Scientist: The target is a quercetin dioxygenase-like cupin family protein from Bacillaceae, or possibly one domain of it: MSKTVSSPILDTCYMNPEAFPWIPWIEGTEIKVLKANPINGQFFTLLKASKGAVIPPHYHHGTVTVYTVQGAWNYEGEEWVAKAGDVIFEPAGSLHQPLMHSEEDVITLNIIDGVLEFQDTEGNPLFMLNWSSALDMYKEYCDVHGVDYIDVTRF

The starting design is a 65-residue minibinder: VDRWERQEMHMAYVVGRKHAESQGKSPPESVELGKAFVRRFAARGQHITPEETERVIAEAREAYR

This is the structural model for those sequences.
Amino acid sequence: MSKTVSSPILDTCYMNPEAFPWIPWIEGTEIKVLKANPINGQFFTLLKASKGAVIPPHYHHGTVTVYTVQGAWNYEGEEWVAKAGDVIFEPAGSLHQPLMHSEEDVITLNIIDGVLEFQDTEGNPLFMLNWSSALDMYKEYCDVHGVDYIDVTRF
Amino acid sequence: VDRWERQEMHMAYVVGRKHAESQGKSPPESVELGKAFVRRFAARGQHITPEETERVIAEAREAYR
Repeated sequence: MSKTVSSPILDTCYMNPEAFPWIPWIEGTEIKVLKANPINGQFFTLLKASKGAVIPPHYHHGTVTVYTVQGAWNYEGEEWVAKAGDVIFEPAGSLHQPLMHSEEDVITLNIIDGVLEFQDTEGNPLFMLNWSSALDMYKEYCDVHGVDYIDVTRF
Repeated sequence: VDRWERQEMHMAYVVGRKHAESQGKSPPESVELGKAFVRRFAARGQHITPEETERVIAEAREAYR
């Protein structure tokens, strides 16, 4: 009989994304919330975005690591195009607008430190996404749609 | 319409308006895209009725005149 680590806060977490709902979000997008750390504000999402997605520019208050699962995308003004297997790292203070380039939906795994501040093209704030608002979105979606909530706040 | 849904619908309206503006659309055209974004959000497997949707559109239009 193996003995488990006794700390319920500090243990290995396994997430199967198929157990999580695609939640309707910004036009042309759906999101899964896989982890939300209330201690340091880091959270994990999967984003699914169609070619017609309308994602405003957003400012990164912390770092973001993006792994591309499928499709093709880049940031407005960049010459590179990310494809399956590619990794993008965004430092704090970066401002980018993602653009979808494939007929196949883009899917990315996003590891987000801090806050994404979505802006209009004039730089005015529109809304924010952080660990708490993402978690609230997931919880309320589950409640409204009768989906079992999985506690994503345990690390 | 719960609080999360209402917040998302207000966001959809503003994102739709600002997107149309960024493409050079007129103010009336931008309002219509904002409305369309709200209606599409409400239709994506939600339990939101058309009456509730139009009520939230009216609220968002007033709030973001």

Where do they meet?

Colleague: The structures and outcomes here are plausible computed predictions, unverified by measurement. The binder's first helix lies against hydrophobic target residues, including Ile23, Pro56, Leu126, Phe127 and Met137, with acidic Asp120 and Glu140 near either end. Its second helix covers the target strand around Pro24 and Glu27.

Scientist: What does the first step, binder Ser22 to Ala, do?

Colleague: It is predicted to be strongly deleterious. Ser22, in the first helix, only grazes the target's Thr121, yet the alanine variant has no reliable bound pose. The hydroxyl may matter, but so faint a contact doesn't explain the loss.

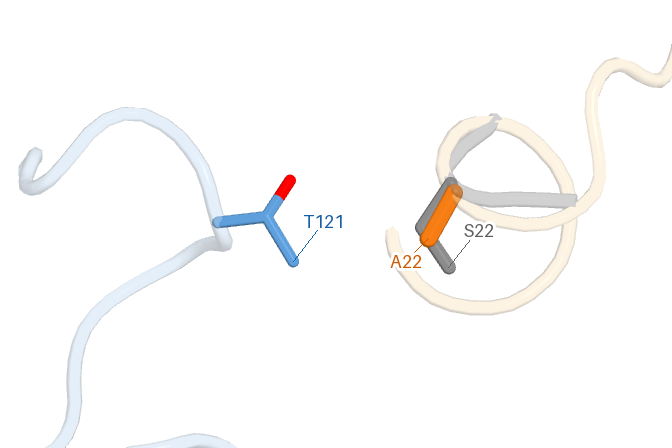
Ser22 to Ala, laid onto the earlier pose near target Thr121, with the old side chain gray, the new one orange and the target's residues blue. These views use one predicted model apiece and draw its polar contacts as dashes; the description keeps to bonds found in a majority of the models.

Scientist: How about Arg3 to Lys, early in that helix?

Colleague: Computed binding goes down sharply. Arg3 just brushes the target's Glu140, and with lysine the binder's placement becomes uncertain. The positive charge is preserved, and the contacts offer no clear cause.

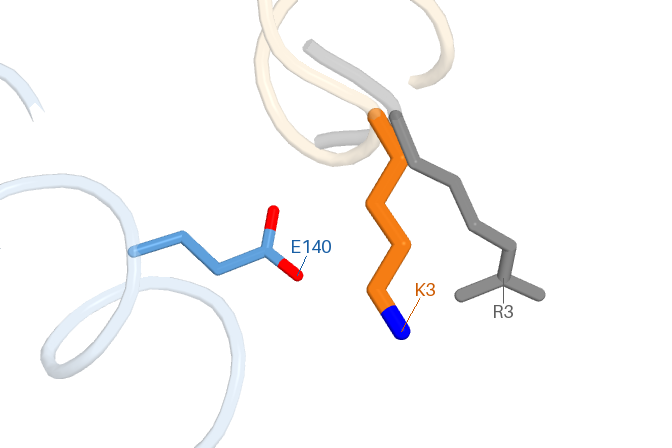
Arg3 to Lys beside target Glu140.

Scientist: And His47 to Thr, in the binder loop after the second helix?

Colleague: That is predicted to impair binding severely. His47 lightly touches the target's Val144 and His145, and the threonine variant cannot be placed with confidence. Histidine might support the loop's shape, though that is conjecture.

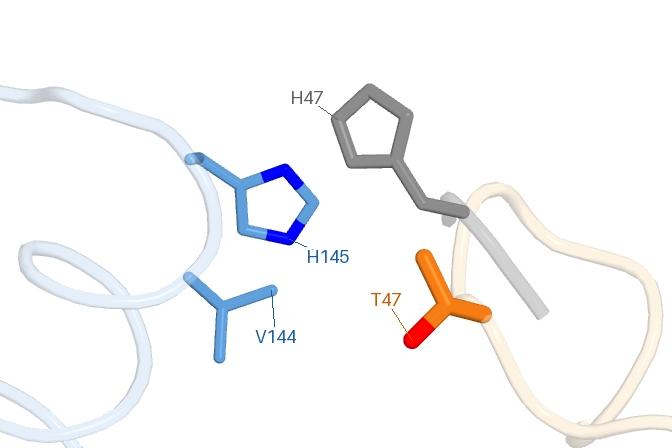
His47 to Thr near target Val144 and His145.

Scientist: What happens with Met11 to Phe, in the binder's first helix?

Colleague: Computed binding falls a long way. Met11 rests against the target's Phe127, while the mutant finds no convincing pose. Both side chains are hydrophobic, so I suspect that flexible methionine fits where a rigid ring cannot.

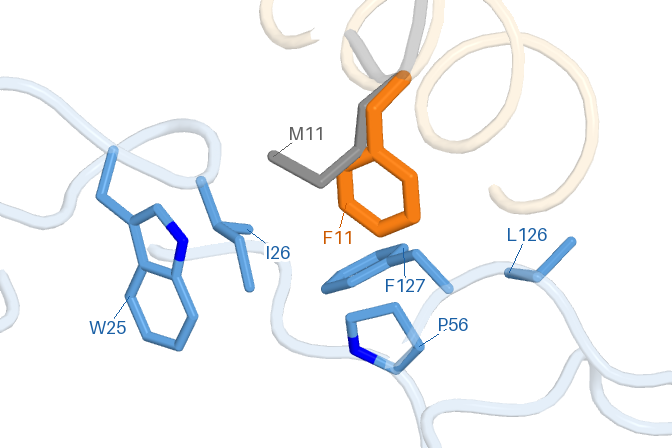
Met11 to Phe, overlaid on the earlier pose among target Trp25, Ile26, Pro56, Leu126 and Phe127.

Scientist: In the binder's second helix, what about Phe37 to Pro?

Colleague: The mutation is predicted to be highly deleterious. Phe37 lies against the target's Glu27 and Val54, and no dependable complex emerges with proline. It removes the ring and lacks the backbone NH that a helix uses for hydrogen bonding, so both packing and folding could suffer.

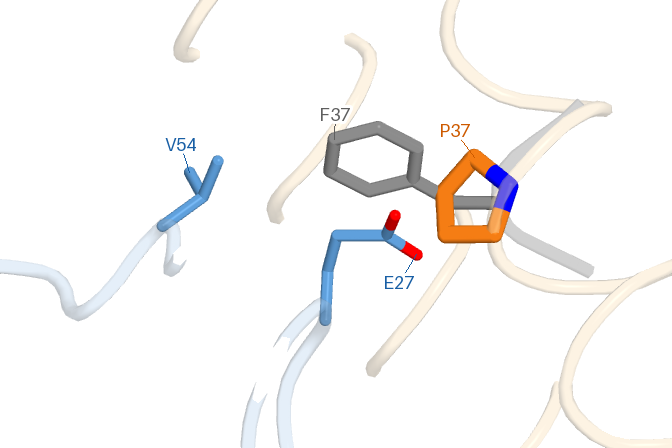
Phe37 to Pro, overlaid on the earlier pose with target Glu27 and Val54.

Scientist: How does Trp4 to Asn fare, near the start of the binder's first helix?

Colleague: Computed binding drops steeply. Trp4 contacts the target's Ile23, Met137 and Glu140, with a backbone hydrogen bond to that glutamate. Asparagine leaves the pose unresolved, probably because a small polar amide cannot replace the broad indole surface.

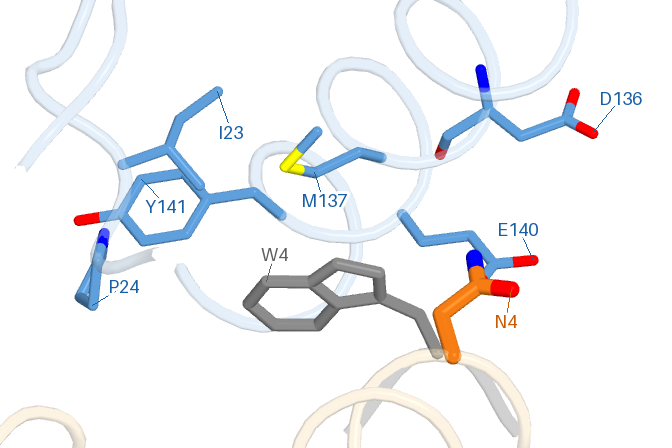
Trp4 to Asn, overlaid on the earlier pose near target Ile23, Met137, Glu140 and Tyr141.

Scientist: What does binder His47 to Ser give?

Colleague: It is predicted to impair binding greatly. Histidine's glancing contacts with the target's Val144 and His145 give way to an uncertain pose. Neither small hydroxyl residue substitutes for it, for reasons these contacts don't reveal.

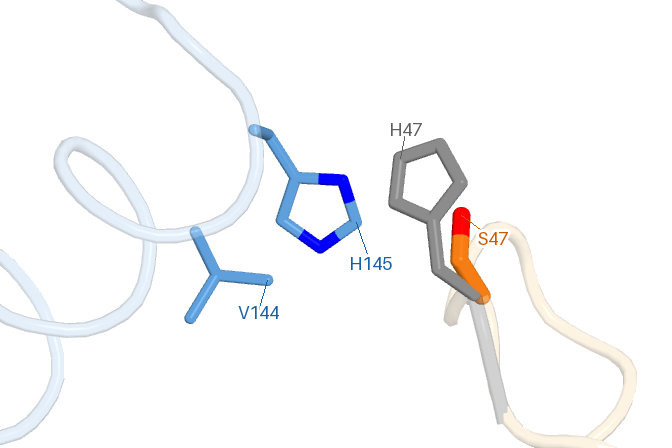
His47 to Ser, overlaid on the earlier pose beside target Val144 and His145.

Scientist: And Arg40 to His, in the binder's second helix?

Colleague: Computed binding goes far down. Arg40 lies along the target's Glu27 and forms a salt bridge with it, whereas the histidine variant has no trustworthy placement. Histidine is shorter and mostly uncharged at neutral pH, so it probably cannot maintain that pairing.

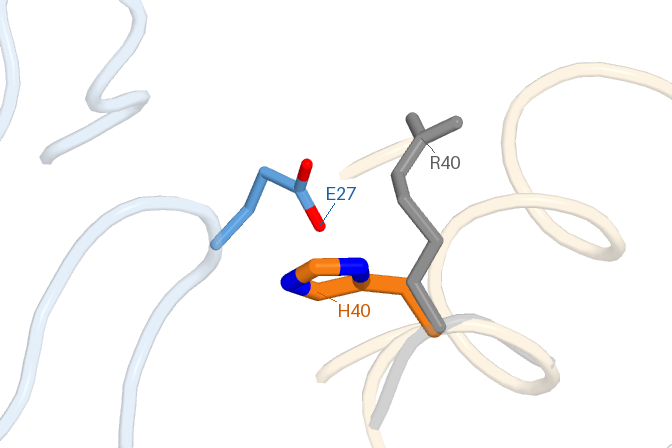
Arg40 to His, overlaid on the earlier pose with target Glu27.

Scientist: The working design is still the starting sequence, then. What about Glu8 to Ile, in its first helix?

Colleague: This step is predicted to be beneficial, and Ile8 joins the working design. Glu8 only skims the target's Trp25 and Met137, while isoleucine nestles against Trp25 and Phe127. Those aromatic rings likely suit a compact, uncharged neighbor better than a carboxylate that prefers water.

Other contacts shift too. Binder Gln7 reaches target Phe127, binder Met11 reaches target Ile26, and binder Asp2 moves its packing from target Val144 to Glu140. Binder Lys18 loses its packing and salt bridge with target Asp120.

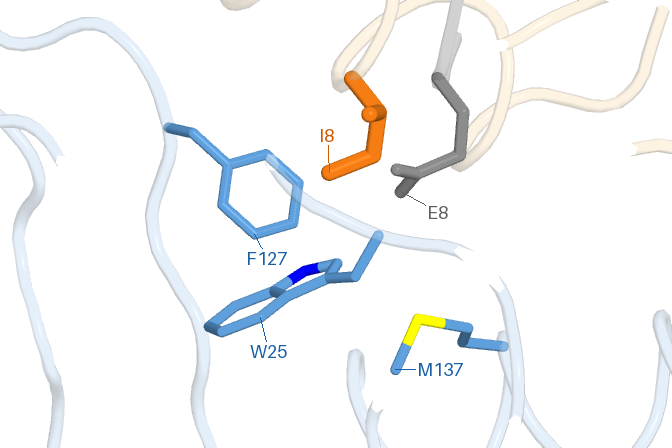
Glu8 to Ile among target Trp25, Phe127 and Met137.

Scientist: On that background, what does binder Phe37 to Val do?

Colleague: It is predicted to be strongly deleterious. Valine keeps the contact with the target's Glu27 but loses Val54. It seems too short to span the surface that the ring covers.

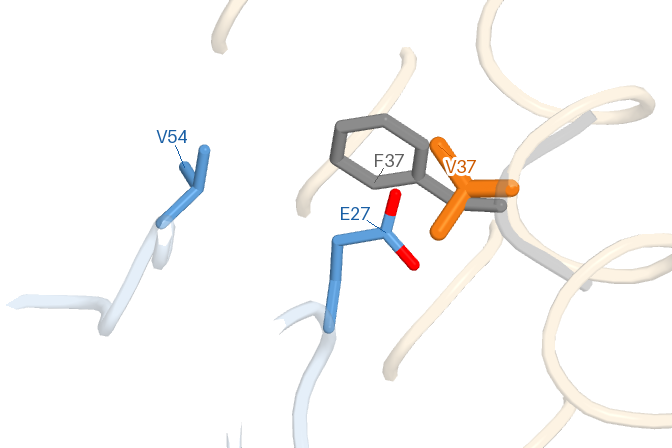
Phe37 to Val beside target Glu27 and Val54.

Scientist: What about Lys18 to Glu, in the binder's first helix?

Colleague: Computed binding goes up, and the mutation is carried forward. By now Lys18 only brushes the target's Thr121 and Glu122. Glutamate settles against target Asp120 and Thr121, hydrogen bonding to both the backbone and side chain of the threonine. Those bonds plausibly outweigh the like charge of Asp120 and a lost contact between binder Met11 and target Phe118.

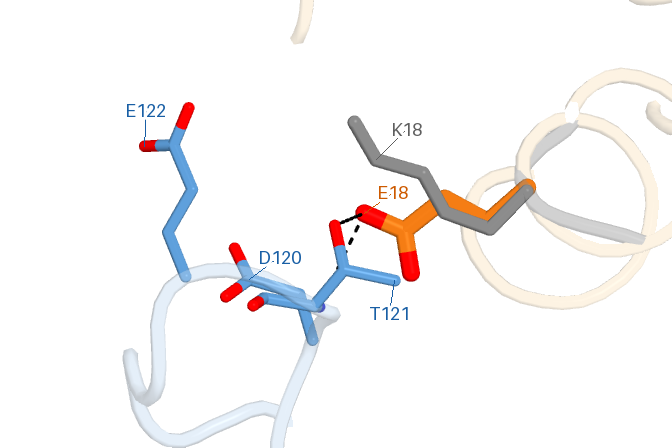
Lys18 to Glu near target Asp120, Thr121 and Glu122.

Scientist: How does binder Met11 to Ile compare with that working design?

Colleague: It is predicted to impair binding, so methionine stays. Met11 reaches the target's Ile26, Leu126 and Phe127, but isoleucine retains only Phe127. Binder Trp4 also loses its packing with target Glu140, as does binder Phe41 with target Trp25. Alongside the phenylalanine result, this suggests that position 11 needs both reach and flexibility.

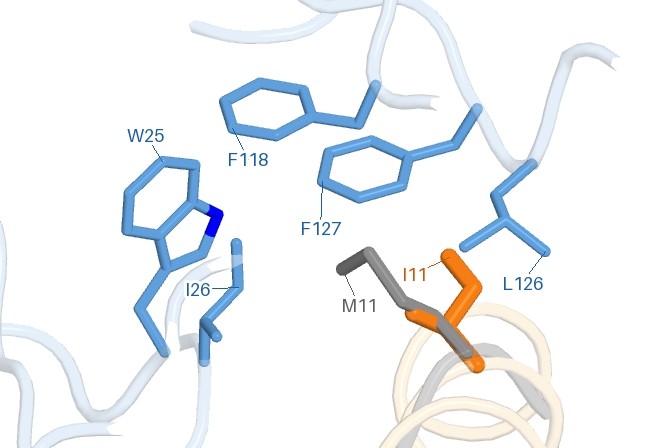
Met11 to Ile among target Trp25, Ile26, Phe118, Leu126 and Phe127.

Scientist: And Asp2 to Leu, in the binder's opening loop?

Colleague: That is predicted to improve binding, and the working design takes Leu2. Aspartate sits against the target's Glu140, putting negative charges together. Leucine keeps that packing and adds target Val144, so relief of repulsion and a hydrophobic contact may both help. Binder Met11 also regains target Phe118, and Tyr64, in the binder's third helix, meets target Leu126.

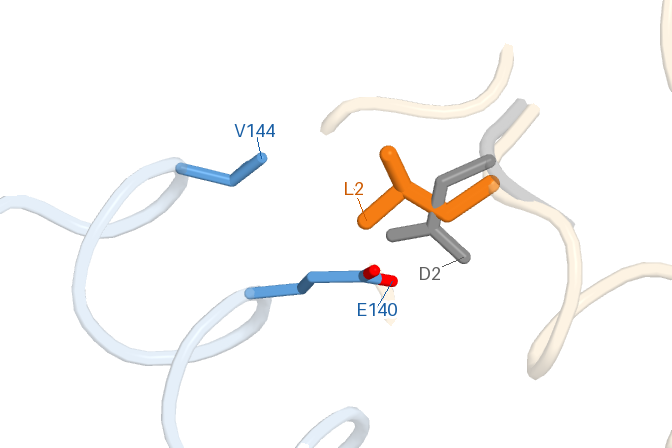
Asp2 to Leu beside target Glu140 and Val144.

Scientist: What comes of binder Ile8 to Phe?

Colleague: Computed binding goes down, so Ile8 remains. The ring keeps the target's Trp25 and Phe127 and adds Ile26, while binder Trp4 gains a hydrogen bond to target Glu140. However, Trp4 loses its packing against target Ile23 and Glu140, and binder Phe41 loses target Pro24. The larger side chain may gain local contact by displacing its neighbors.

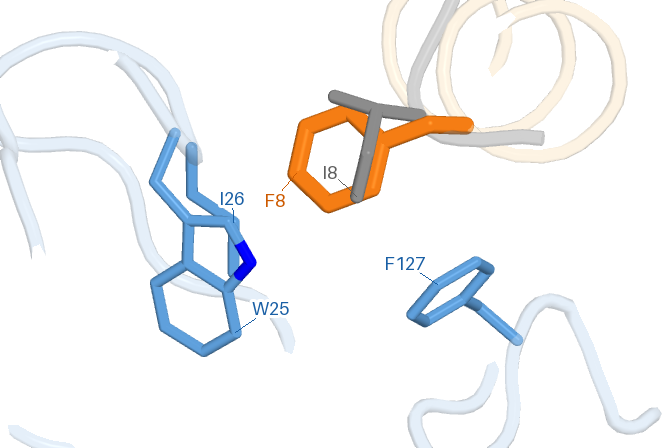
Ile8 to Phe among target Trp25, Ile26 and Phe127.

Scientist: What about binder Phe37 to Leu?

Colleague: Computed binding falls sharply, and Phe37 is kept. In place of the ring's contacts with the target's Glu27 and Val54, leucine gives no credible pose. Leucine is hydrophobic and comfortable in helices, so the missing aromatic ring is the likeliest explanation shared with valine and proline.

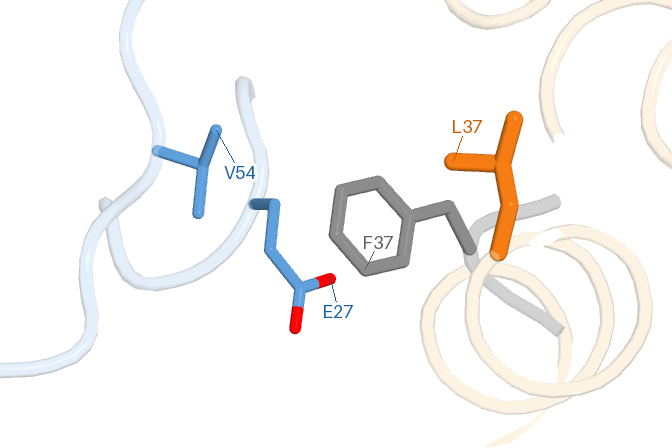
Phe37 to Leu, overlaid on the earlier pose with target Glu27 and Val54.

Scientist: And binder Ile8 to Thr?

Colleague: This step is predicted to be about neutral, and the working design keeps isoleucine. Threonine holds on to the target's Trp25 but loses Phe127, and binder Arg44 loses its hydrogen bond to the Trp25 backbone. Since threonine and isoleucine both branch at the beta carbon, a compact, uncharged shape may matter more here than being wholly hydrophobic.

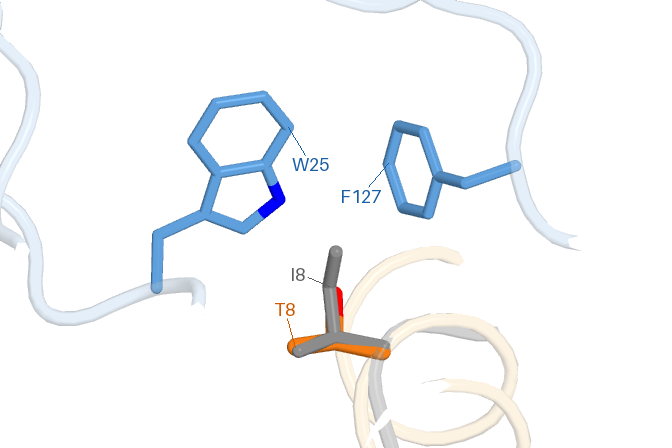
Ile8 to Thr beside target Trp25 and Phe127.

Scientist: Which design ranks highest overall?

Colleague: The one combining Glu8 to Ile, Lys18 to Glu and Asp2 to Leu. Its computed binding is far above that of the start, and its interface is confidently predicted.

Its sequence is: VLRWERQIMHMAYVVGREHAESQGKSPPESVELGKAFVRRFAARGQHITPEETERVIAEAREAYR

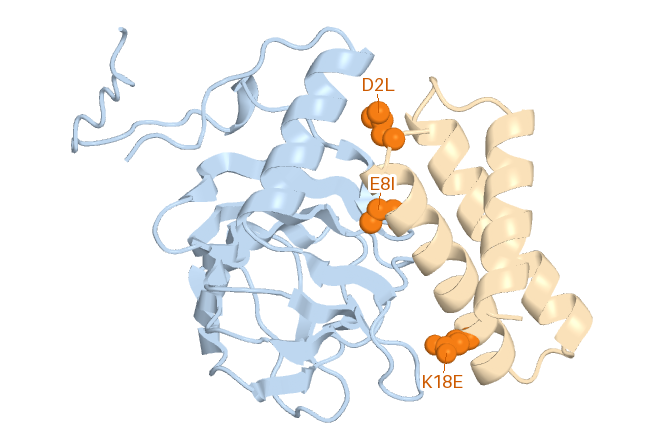
The whole final complex, with the target pale blue, the binder pale orange and the side chains that differ from the start as orange spheres.

Scientist: So what does this target want from a binder?

Colleague: Along the binder's first helix, the predictions favor side chains sized to the target's hydrophobic surface. That means a broad Trp4 against target Ile23 and Met137, a compact, uncharged Ile or Thr at position 8 against target Trp25, and a flexible Met11 reaching target Ile26, Phe118, Leu126 and Phe127. At the edges, they favor nonpolar Leu2 beside target Glu140 and Val144, and a hydrogen bond acceptor, Glu18, at target Thr121.

On the second helix, they favor aromatic Phe37 across target Glu27 and Val54, with long, positive Arg40 paired to Glu27. Binder Phe41 and Arg44 engage the target around Pro24 and Trp25, though no mutation tests them.

The predictions argue against acidic residues at binder positions 2 and 8, phenylalanine at 8 or 11, isoleucine at 11, and smaller replacements at 4, 37 or 40. They also favor keeping Arg3, Ser22 and His47, where light contact with the target does not make substitution safe.